Fitting a helical minibinder to a PepSY domain-containing protein

This site poses the problem of covering exposed hydrophobic side chains, many on loops, while accommodating the charged residues scattered among them. The target is a PepSY domain-containing protein from a Gammaproteobacteria bacterium.

Target sequence: MRFKALLLTTLLASTQAMAIEFPQEVIESIDGTRVVAFISQKDIDAAGTWEPLRTPPPVTFSQALESVAAALAKRGVPTASIRLASAELKEFPHQPGHWHYLIRLKKGTDRSFPRFFVVLTSGKVVAAIMEPEAYK

Starting binder, a two-helix minibinder: QEEEEELEELLIEIEMMIEMMQEILMEMEMLILEFYEEKDEKGDGGGDKMEELKEKLSELFENYYKLKDEVKELIEEFYEMIEELEEEEEEQ

Folding the sequences together gives this model.
Amino acid sequence: MRFKALLLTTLLASTQAMAIEFPQEVIESIDGTRVVAFISQKDIDAAGTWEPLRTPPPVTFSQALESVAAALAKRGVPTASIRLASAELKEFPHQPGHWHYLIRLKKGTDRSFPRFFVVLTSGKVVAAIMEPEAYK
Amino acid sequence: QEEEEELEELLIEIEMMIEMMQEILMEMEMLILEFYEEKDEKGDGGGDKMEELKEKLSELFENYYKLKDEVKELIEEFYEMIEELEEEEEEQ
């Protein structure tokens, strides 16, 4: 076995161990504004897999909504002011068995708050960030 | 040899830049919280603080993707060097 081949194998193993994976981007449009939720691969992996036809989801739709409401409550947004516009359950691209909710909220009447959320099957909530074009 | 050292240095650089990208995301998340708080407090005409937050967020967003593009190029270079070395091994 040649020394170069062993060294190359070691270097390749190092890249896998260091998780050279970019955060997944969940991109949507809200009222003409482009928003991005950045989801780390570490969080996707930690949430584990789920097979829809075999078991109920690890986090229910109601639990996902409650998690979003709780996250906004920590920011001082009253739960009564939060209204759901839509919700979807989707699989991450190219990651079989890894699912997430997409939660869209209606525009607040009295408050400004993030309106697009990703909820992982671990229950973790990630708010979307507005792209710079939206600030102009 | 020198080629293997170059590969190791390139890998370290890639890993460091990915950590920088993650730090940028954390900072953007903090600034977004400040943005919504400022908007609630002062409305759409929020003054100097609001404009400063918008500028910082825009800069971080641009830097994130600039860094991501640079990292993509380095990753491609890394695998091209690996492939070239593997081809040399097979030809021997």
């Amino acid at each position: 076995m040649r020394f170069k081949a062993l060294l190359l194998t070691t270097l390749l193993a190092s890249t896998q161990a260091m998780a050279i994976e970019f955060p997944q981007e969940v991109i949507e449009s809200i009222d003409g504004t482009r928003v991005v939720a950045f989801i780390s691969q570490k969080d996707i992996d930690a949430a584990g897999t789920w097979e829809p036809l075999r078991t109920p989801p690890p986090v229910t739709f109601s639990q996902a909504l409650e998690s979003v409401a709780a996250a906004l409550a920590k920011r001082g947004v009253p739960t009564a002011s939060i209204r759901l516009a839509s919700a979807e359950l989707k699989e991450f691209p190219h990651q079989p068995g890894h699912w997430h909710y997409l939660i869209r909220l209606k525009k607040g009447t009295d408050r400004s708050f993030p309106r697009f959320f990703v909820v992982l099957t671990s229950g973790k909530v990630v708010a979307a960030i507005m792209e710079p074009e939206a600030y102009k | 040899q020198e080629e293997e050292e170059e590969l190791e240095e390139l890998l370290i650089e890639i890993e460091m830049m990915i950590e920088m990208m993650q730090e940028i995301l954390m900072e953007m998340e903090m600034l977004i919280l400040e943005f919504y708080e400022e908007k609630d407090e002062k409305g759409d005409g929020g003054g100097d603080k609001m404009e400063e937050l918008k500028e910082k967020l825009s800069e971080l967003f641009e830097n994130y993707y600039k860094l991501k593009d640079e990292v993509k190029e380095l990753i491609e270079e890394f695998y091209e060097m690996i492939e070239e070395l593997e081809e040399e091994e097979e030809e021997q």

Every structure here, and every gain, loss or tie in binding, is estimated by computation rather than measured. Each variant is built on the running best and compared with it. Mutations are always in the binder, and the residues they contact are the target's.

Problem: Leu25, in the first helix, rests against target Pro23 and Phe38. Does Leu25Ile favour or disfavour binding?

Solution: It is predicted to favour binding and becomes the running best. Isoleucine keeps both partners, while binder Met28 gains target Phe38 and binder Phe61 gains target Val36. Branching nearer the backbone may let the neighbours settle more snugly.

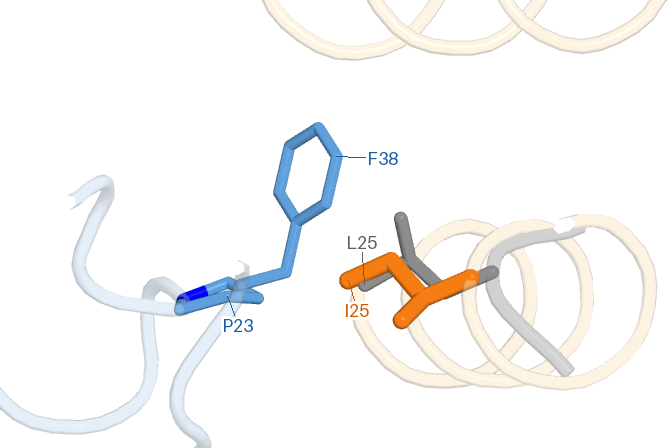
Leu25Ile beside target Pro23 and Phe38, with the old side chain gray, the new one orange and target residues blue. Dashes in these pictures mark polar contacts in a single prediction; the discussion ignores those that don't recur across predictions.

Problem: Ile25 touches target Pro23 and Phe38, Phe35 touches Met130 and Tyr135, and Tyr64, in the second helix, touches Phe38. What is the expected effect of Ile25Val/Phe35Tyr/Tyr64Trp?

Solution: It is expected to diminish binding. Trp64 adds Pro23 and Glu25, but Val25 loses Pro23 and Tyr35 loses Tyr135. The losses may outweigh the tryptophan's reach, though no mutation is isolated.

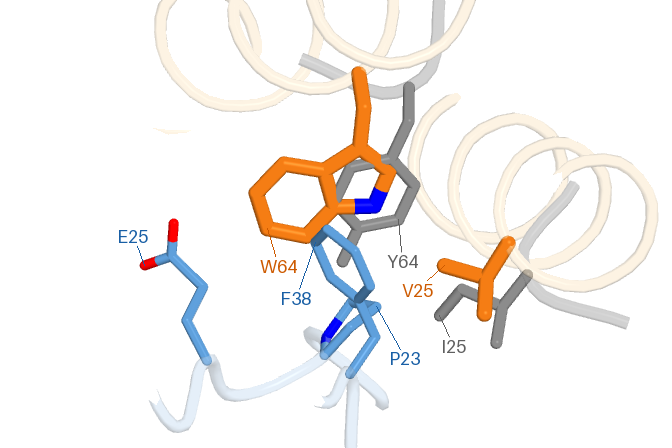
Tyr64Trp and Ile25Val with target Pro23, Glu25 and Phe38.

Problem: Ser58 touches target Pro132, Phe61 spans Val36, Phe38, Ile129, Glu131 and Pro132, and Lys68 meets Phe22 and forms a salt bridge with Glu25. How would you describe the impact of Ser58Asp/Phe61Tyr/Lys68Arg?

Solution: Strongly negative, the prediction says. Asp58 and Arg68 keep their partners, but Tyr61 hydrogen-bonds to Glu131 and abandons Val36, Phe38 and Ile129. Its hydroxyl may draw the ring off that hydrophobic patch.

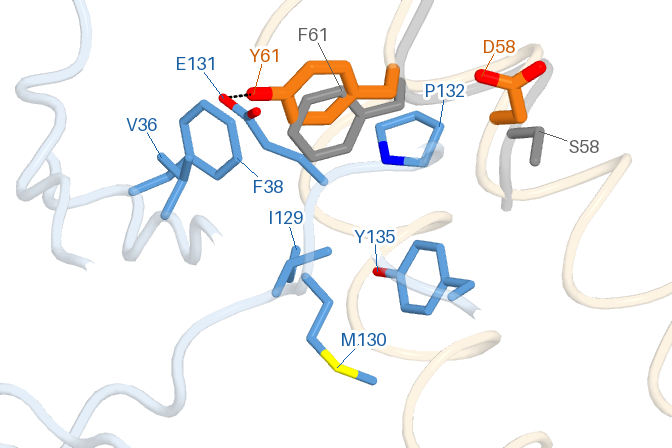
Phe61Tyr and Ser58Asp with target Val36, Phe38, Ile129, Glu131 and Pro132.

Problem: Gln22 grazes target Glu21 and Pro23, Glu62 has no lasting partner, and Lys72 lies against Phe22. Is Gln22Ser/Glu62Lys/Lys72Arg an improvement or a regression?

Solution: A predicted improvement, and all three mutations carry forward. Ser22 and Lys62 make no stable contact and Arg72 only brushes Phe22, although binder Leu57 gains target Ile129. These contacts do not clearly explain the gain.

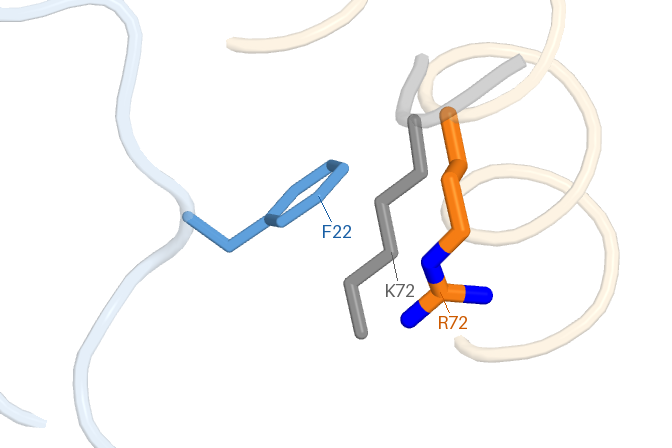
Lys72Arg beside target Phe22.

Problem: Binder Leu11 skims target Leu11, Ser14 and Thr15, Tyr64 touches Phe38, and Leu85 touches Leu8. Is binding better after Leu11Trp/Tyr64Leu/Leu85Tyr, or not?

Solution: Not; it is predicted to be far worse, and the binder cannot be placed reliably. Added bulk or the loss of the Tyr64 ring could be responsible.

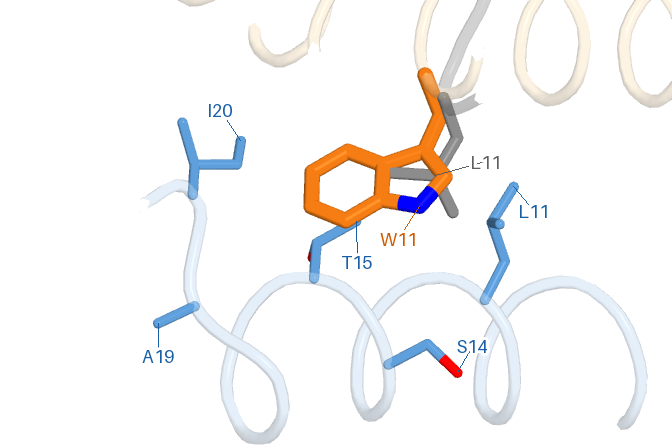
Leu11Trp near target Leu11, Ser14 and Thr15.

Problem: Ile25 sits against target Pro23 and Phe38. Does Ile25Trp favour or disfavour binding?

Solution: It strongly disfavours predicted binding, leaving no dependable model of the complex. A space that accepts leucine and isoleucine is probably too small for an indole ring.

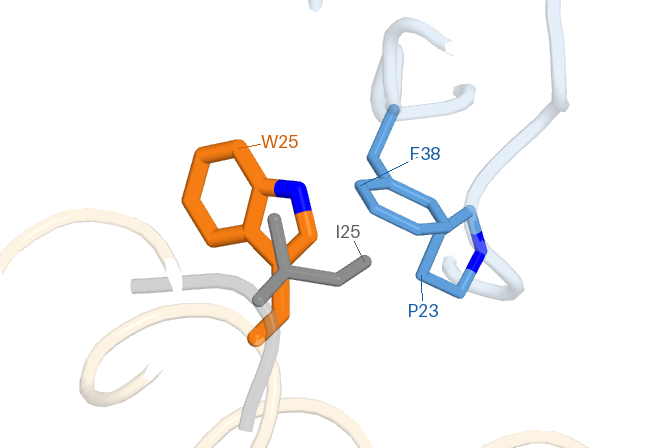
Ile25Trp with target Pro23 and Phe38.

Problem: Glu86, late in the second helix, grazes target Leu8 and Leu12. What should Glu86Ala do to binding?

Solution: It is expected to have essentially no effect, so the running best stands. Alanine makes no lasting contact, suggesting that the glutamate contributes little.

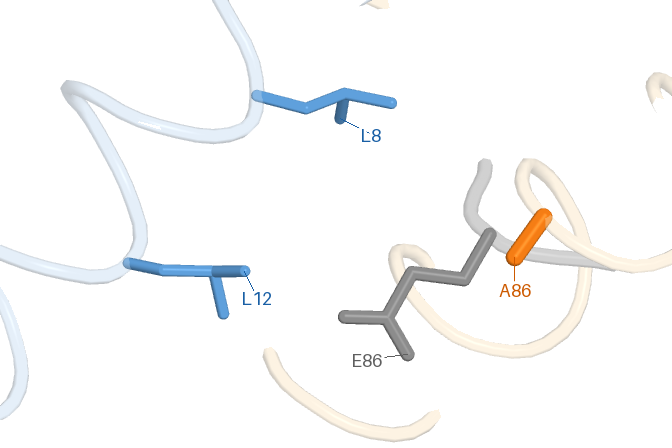
Glu86Ala near target Leu8 and Leu12.

Problem: Glu8 brushes target Leu7 and Leu11, Lys68 meets Phe22 and Glu25, and Glu88 skims Lys4. What is the impact of Glu8Tyr/Lys68Arg/Glu88Leu?

Solution: Negative, by prediction. Tyr8 rests on target Leu11, Arg68 keeps both partners and Leu88 has none. Binder Tyr65 switches its hydrogen bond from target Glu25 to Glu131, and binder Leu57 loses target Ile129, so a disturbed second helix may be the cost.

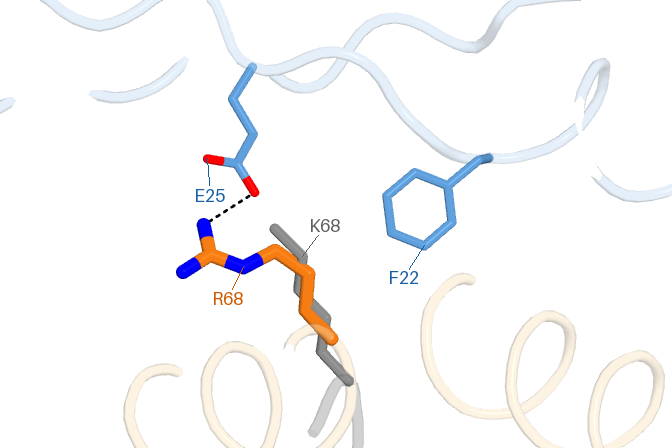
Lys68Arg with target Phe22 and Glu25.

Problem: Glu8 lightly touches target Leu7 and Leu11, Glu29 lies on Ile129, and Tyr64 on Phe38. Is Glu8Trp/Glu29Asn/Tyr64Leu an improvement or a regression?

Solution: A large predicted regression, with no trustworthy binding arrangement. Both variants containing Tyr64Leu fail this way, which casts suspicion on losing the ring without proving the case.

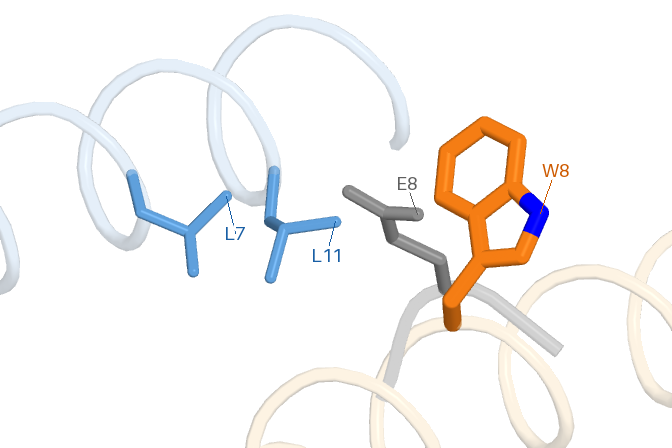
Glu8Trp near target Leu7 and Leu11.

Problem: Glu29 touches target Ile129, Leu33 touches Arg75, and Ser58 touches Pro132. Is binding better after Glu29Ala/Leu33Tyr/Ser58Tyr?

Solution: Not better; the prediction is about unchanged, and the variant is set aside. Tyr33 adds Pro114 and Tyr58 adds Ala134 and Tyr135, but Ala29 and binder Leu57 loosen or lose their hold on target Ile129. Gains and losses may cancel.

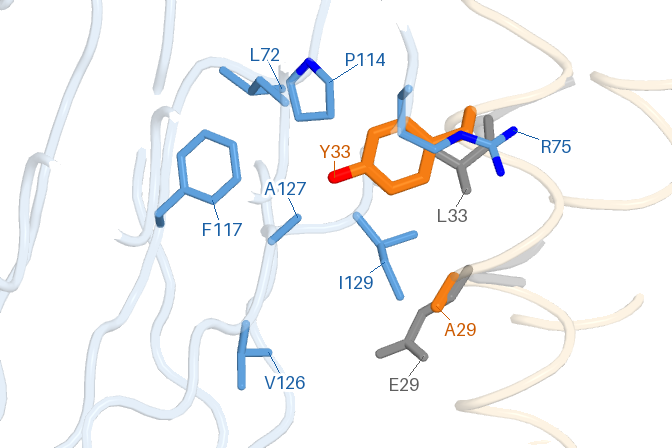
Leu33Tyr and Glu29Ala with target Arg75, Pro114 and Ile129.

Problem: Glu15 touches target Met18, Phe35 touches Met130 and Tyr135, and Tyr36 covers Ser112, Phe113, Pro114 and Met130. Does Glu15Asp/Phe35Tyr/Tyr36Arg favour binding?

Solution: It is predicted to disfavour binding. Asp15 approaches the like-charged Glu21, Tyr35 loses its partners, and Arg36 retains only Pro114. Repulsion and lost aromatic packing are both plausible causes.

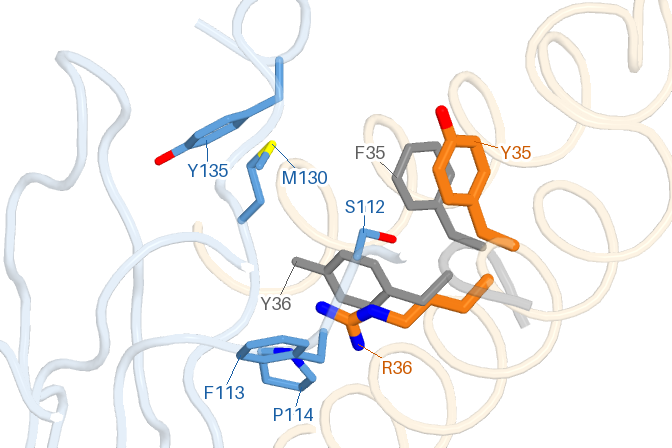
Tyr36Arg and Phe35Tyr with target Ser112, Phe113, Pro114, Met130 and Tyr135.

Problem: Binder Leu11 grazes the target's first helix, Tyr36 covers target Ser112 to Pro114 and Met130, and Phe61 spans Val36, Phe38 and Ile129 to Pro132. What is the expected effect of Leu11Tyr/Tyr36Trp/Phe61Val?

Solution: It is expected to diminish binding greatly. Tyr11 finds Met18, Trp36 shifts to Arg75 and Pro114, and Val61 keeps only Pro132. Valine is probably too short to bridge the patch, though the other mutations may contribute.

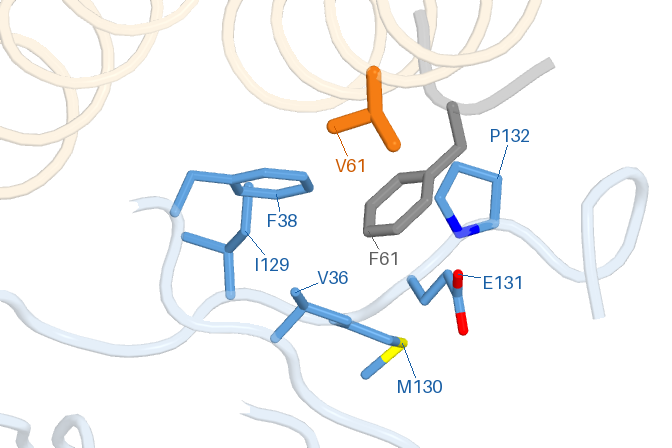
Phe61Val with target Val36, Phe38, Ile129 and Pro132.

Problem: Glu13 has no lasting partner, Leu33 rests on target Arg75, and Phe61 covers the patch around Phe38 and Ile129. How would you describe the impact of Glu13Met/Leu33Asp/Phe61Val?

Solution: Negative, most likely, going by the model. Met13 finds no partner, Asp33 only grazes Arg75 despite the opposite charge, and Val61 holds just Phe38 and Pro132. Binder Tyr36 also loses target Ser112 and Phe113. Reduced hydrophobic cover again seems a likely reason.

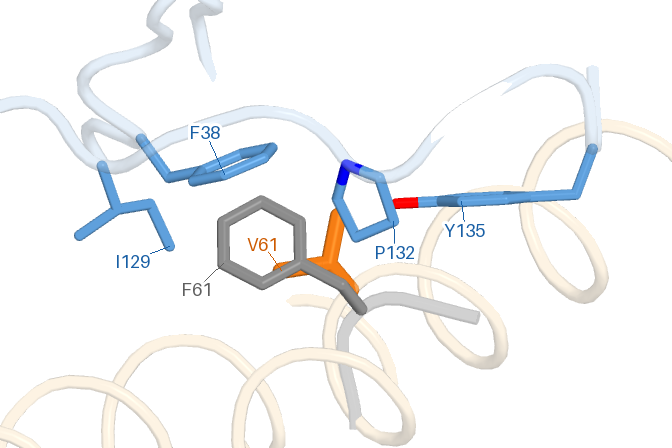
Phe61Val with target Phe38, Ile129, Pro132 and Tyr135, the old binder laid onto the new pose.

Problem: Gln92, at the binder's tail, makes no stable target contact. Is Gln92Asp an improvement or a regression?

Solution: Neither; it is predicted to perform on par and is not kept. Asp92 merely brushes Met1, probably too peripheral a contact to matter.

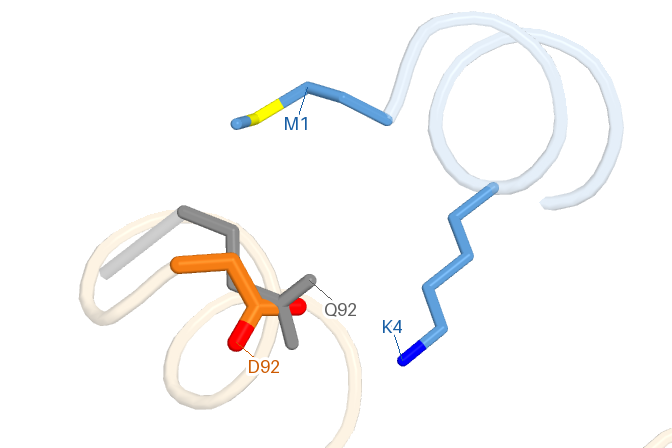
Gln92Asp near target Met1 and Lys4.

Problem: Ser22 has no lasting partner, Lys54 touches target Tyr135 and hydrogen-bonds to its backbone, and Phe78 touches Thr15. Is binding better after Ser22Asn/Lys54Glu/Phe78Tyr, or not?

Solution: Better, yes, by prediction, and all three enter the running best. Asn22 skims Pro23 and Ser40, Glu54 grazes Pro132, and Tyr78 lies on Ile20. Binder Ser58 takes over the backbone hydrogen bond and touches target Ala134 and Tyr135. This reseating may help, but no single mutation earns the credit.

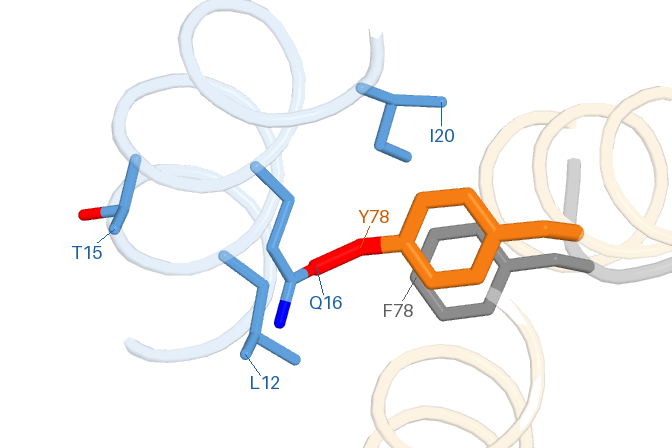
Phe78Tyr with target Thr15 and Ile20.

Problem: Tyr36 covers target Ser112 to Pro114 and Met130, while Leu85 and Glu86 lack steady partners. Does Tyr36Trp/Leu85Ile/Glu86Lys favour or disfavour binding?

Solution: It is predicted to do neither and is set aside. Trp36 keeps the same partners, Ile85 brushes Leu8, and Lys86 stays free. Position 36 apparently accepts either ring in this setting.

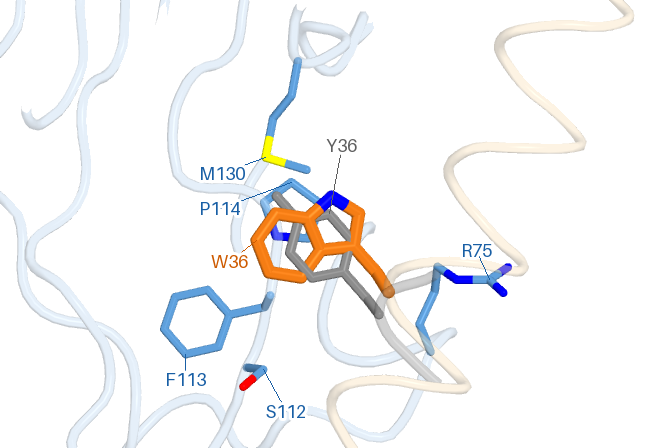
Tyr36Trp with target Ser112, Phe113, Pro114 and Met130.

Problem: Glu86 makes no lasting target contact. What is the expected effect of Glu86Lys alone?

Solution: It is expected to have no real effect, so Glu86 stays. Lysine reaches Leu12, but with acidic, basic and small residues all comparable, this position seems unimportant.

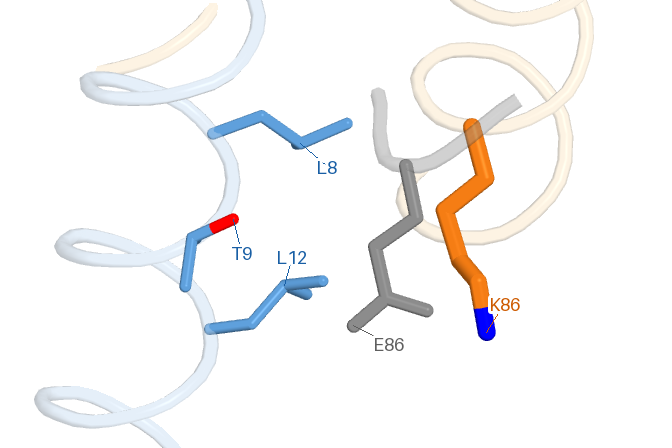
Glu86Lys near target Leu8, Thr9 and Leu12.

Problem: Arg72 lies against target Phe22. How would you describe the impact of Arg72Gln?

Solution: Negative, the prediction indicates. Gln72 still touches Phe22, but binder Leu11 and Tyr78 lose target Ile20, and binder Met28 loses target Ile129. A long, positive side chain may suit this aromatic ring and its acidic surroundings better.

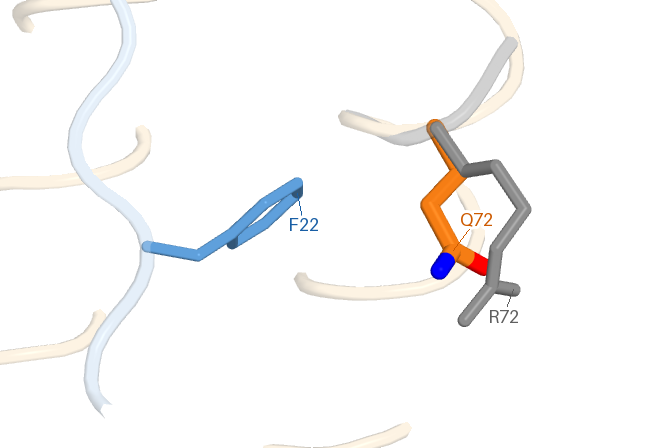
Arg72Gln beside target Phe22.

The overall best is Gln22Asn/Leu25Ile/Lys54Glu/Glu62Lys/Lys72Arg/Phe78Tyr relative to the start. It is predicted to bind far better than the starting design, with a confidently modelled interface.

Final sequence: QEEEEELEELLIEIEMMIEMMNEIIMEMEMLILEFYEEKDEKGDGGGDKMEELEEKLSELFKNYYKLKDEVRELIEEYYEMIEELEEEEEEQ

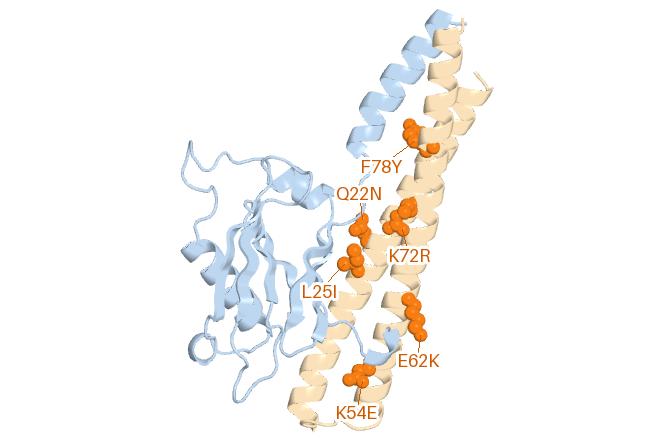
The final complex, with the target pale blue, the binder pale orange and side chains that differ from the start as orange spheres.

For this target, the predictions favour hydrophobic side chains of well-matched size. Binder position 25 does best with isoleucine against target Pro23 and Phe38, and position 61 with phenylalanine across Phe38 and Ile129 to Pro132. Binder Phe35 on target Met130, an aromatic ring at 36 over the target's Ser112 to Pro114 loop, and binder Tyr64 on target Phe38 complete the main packing. Around it, the best model pairs binder Asp40 with target Arg111, binder Tyr65 and Lys68 with target Glu25, binder Ser58 with target Tyr135, and binder Arg72 with target Phe22.

The predictions argue against tryptophan at binder position 25 and glutamine at 72. Less conclusively, since other mutations accompany them, they discourage valine or tyrosine at 61, leucine at 64, tyrosine at 35 and arginine at 36 or 68. The substitutions tried at 86 and 92 make little predicted difference.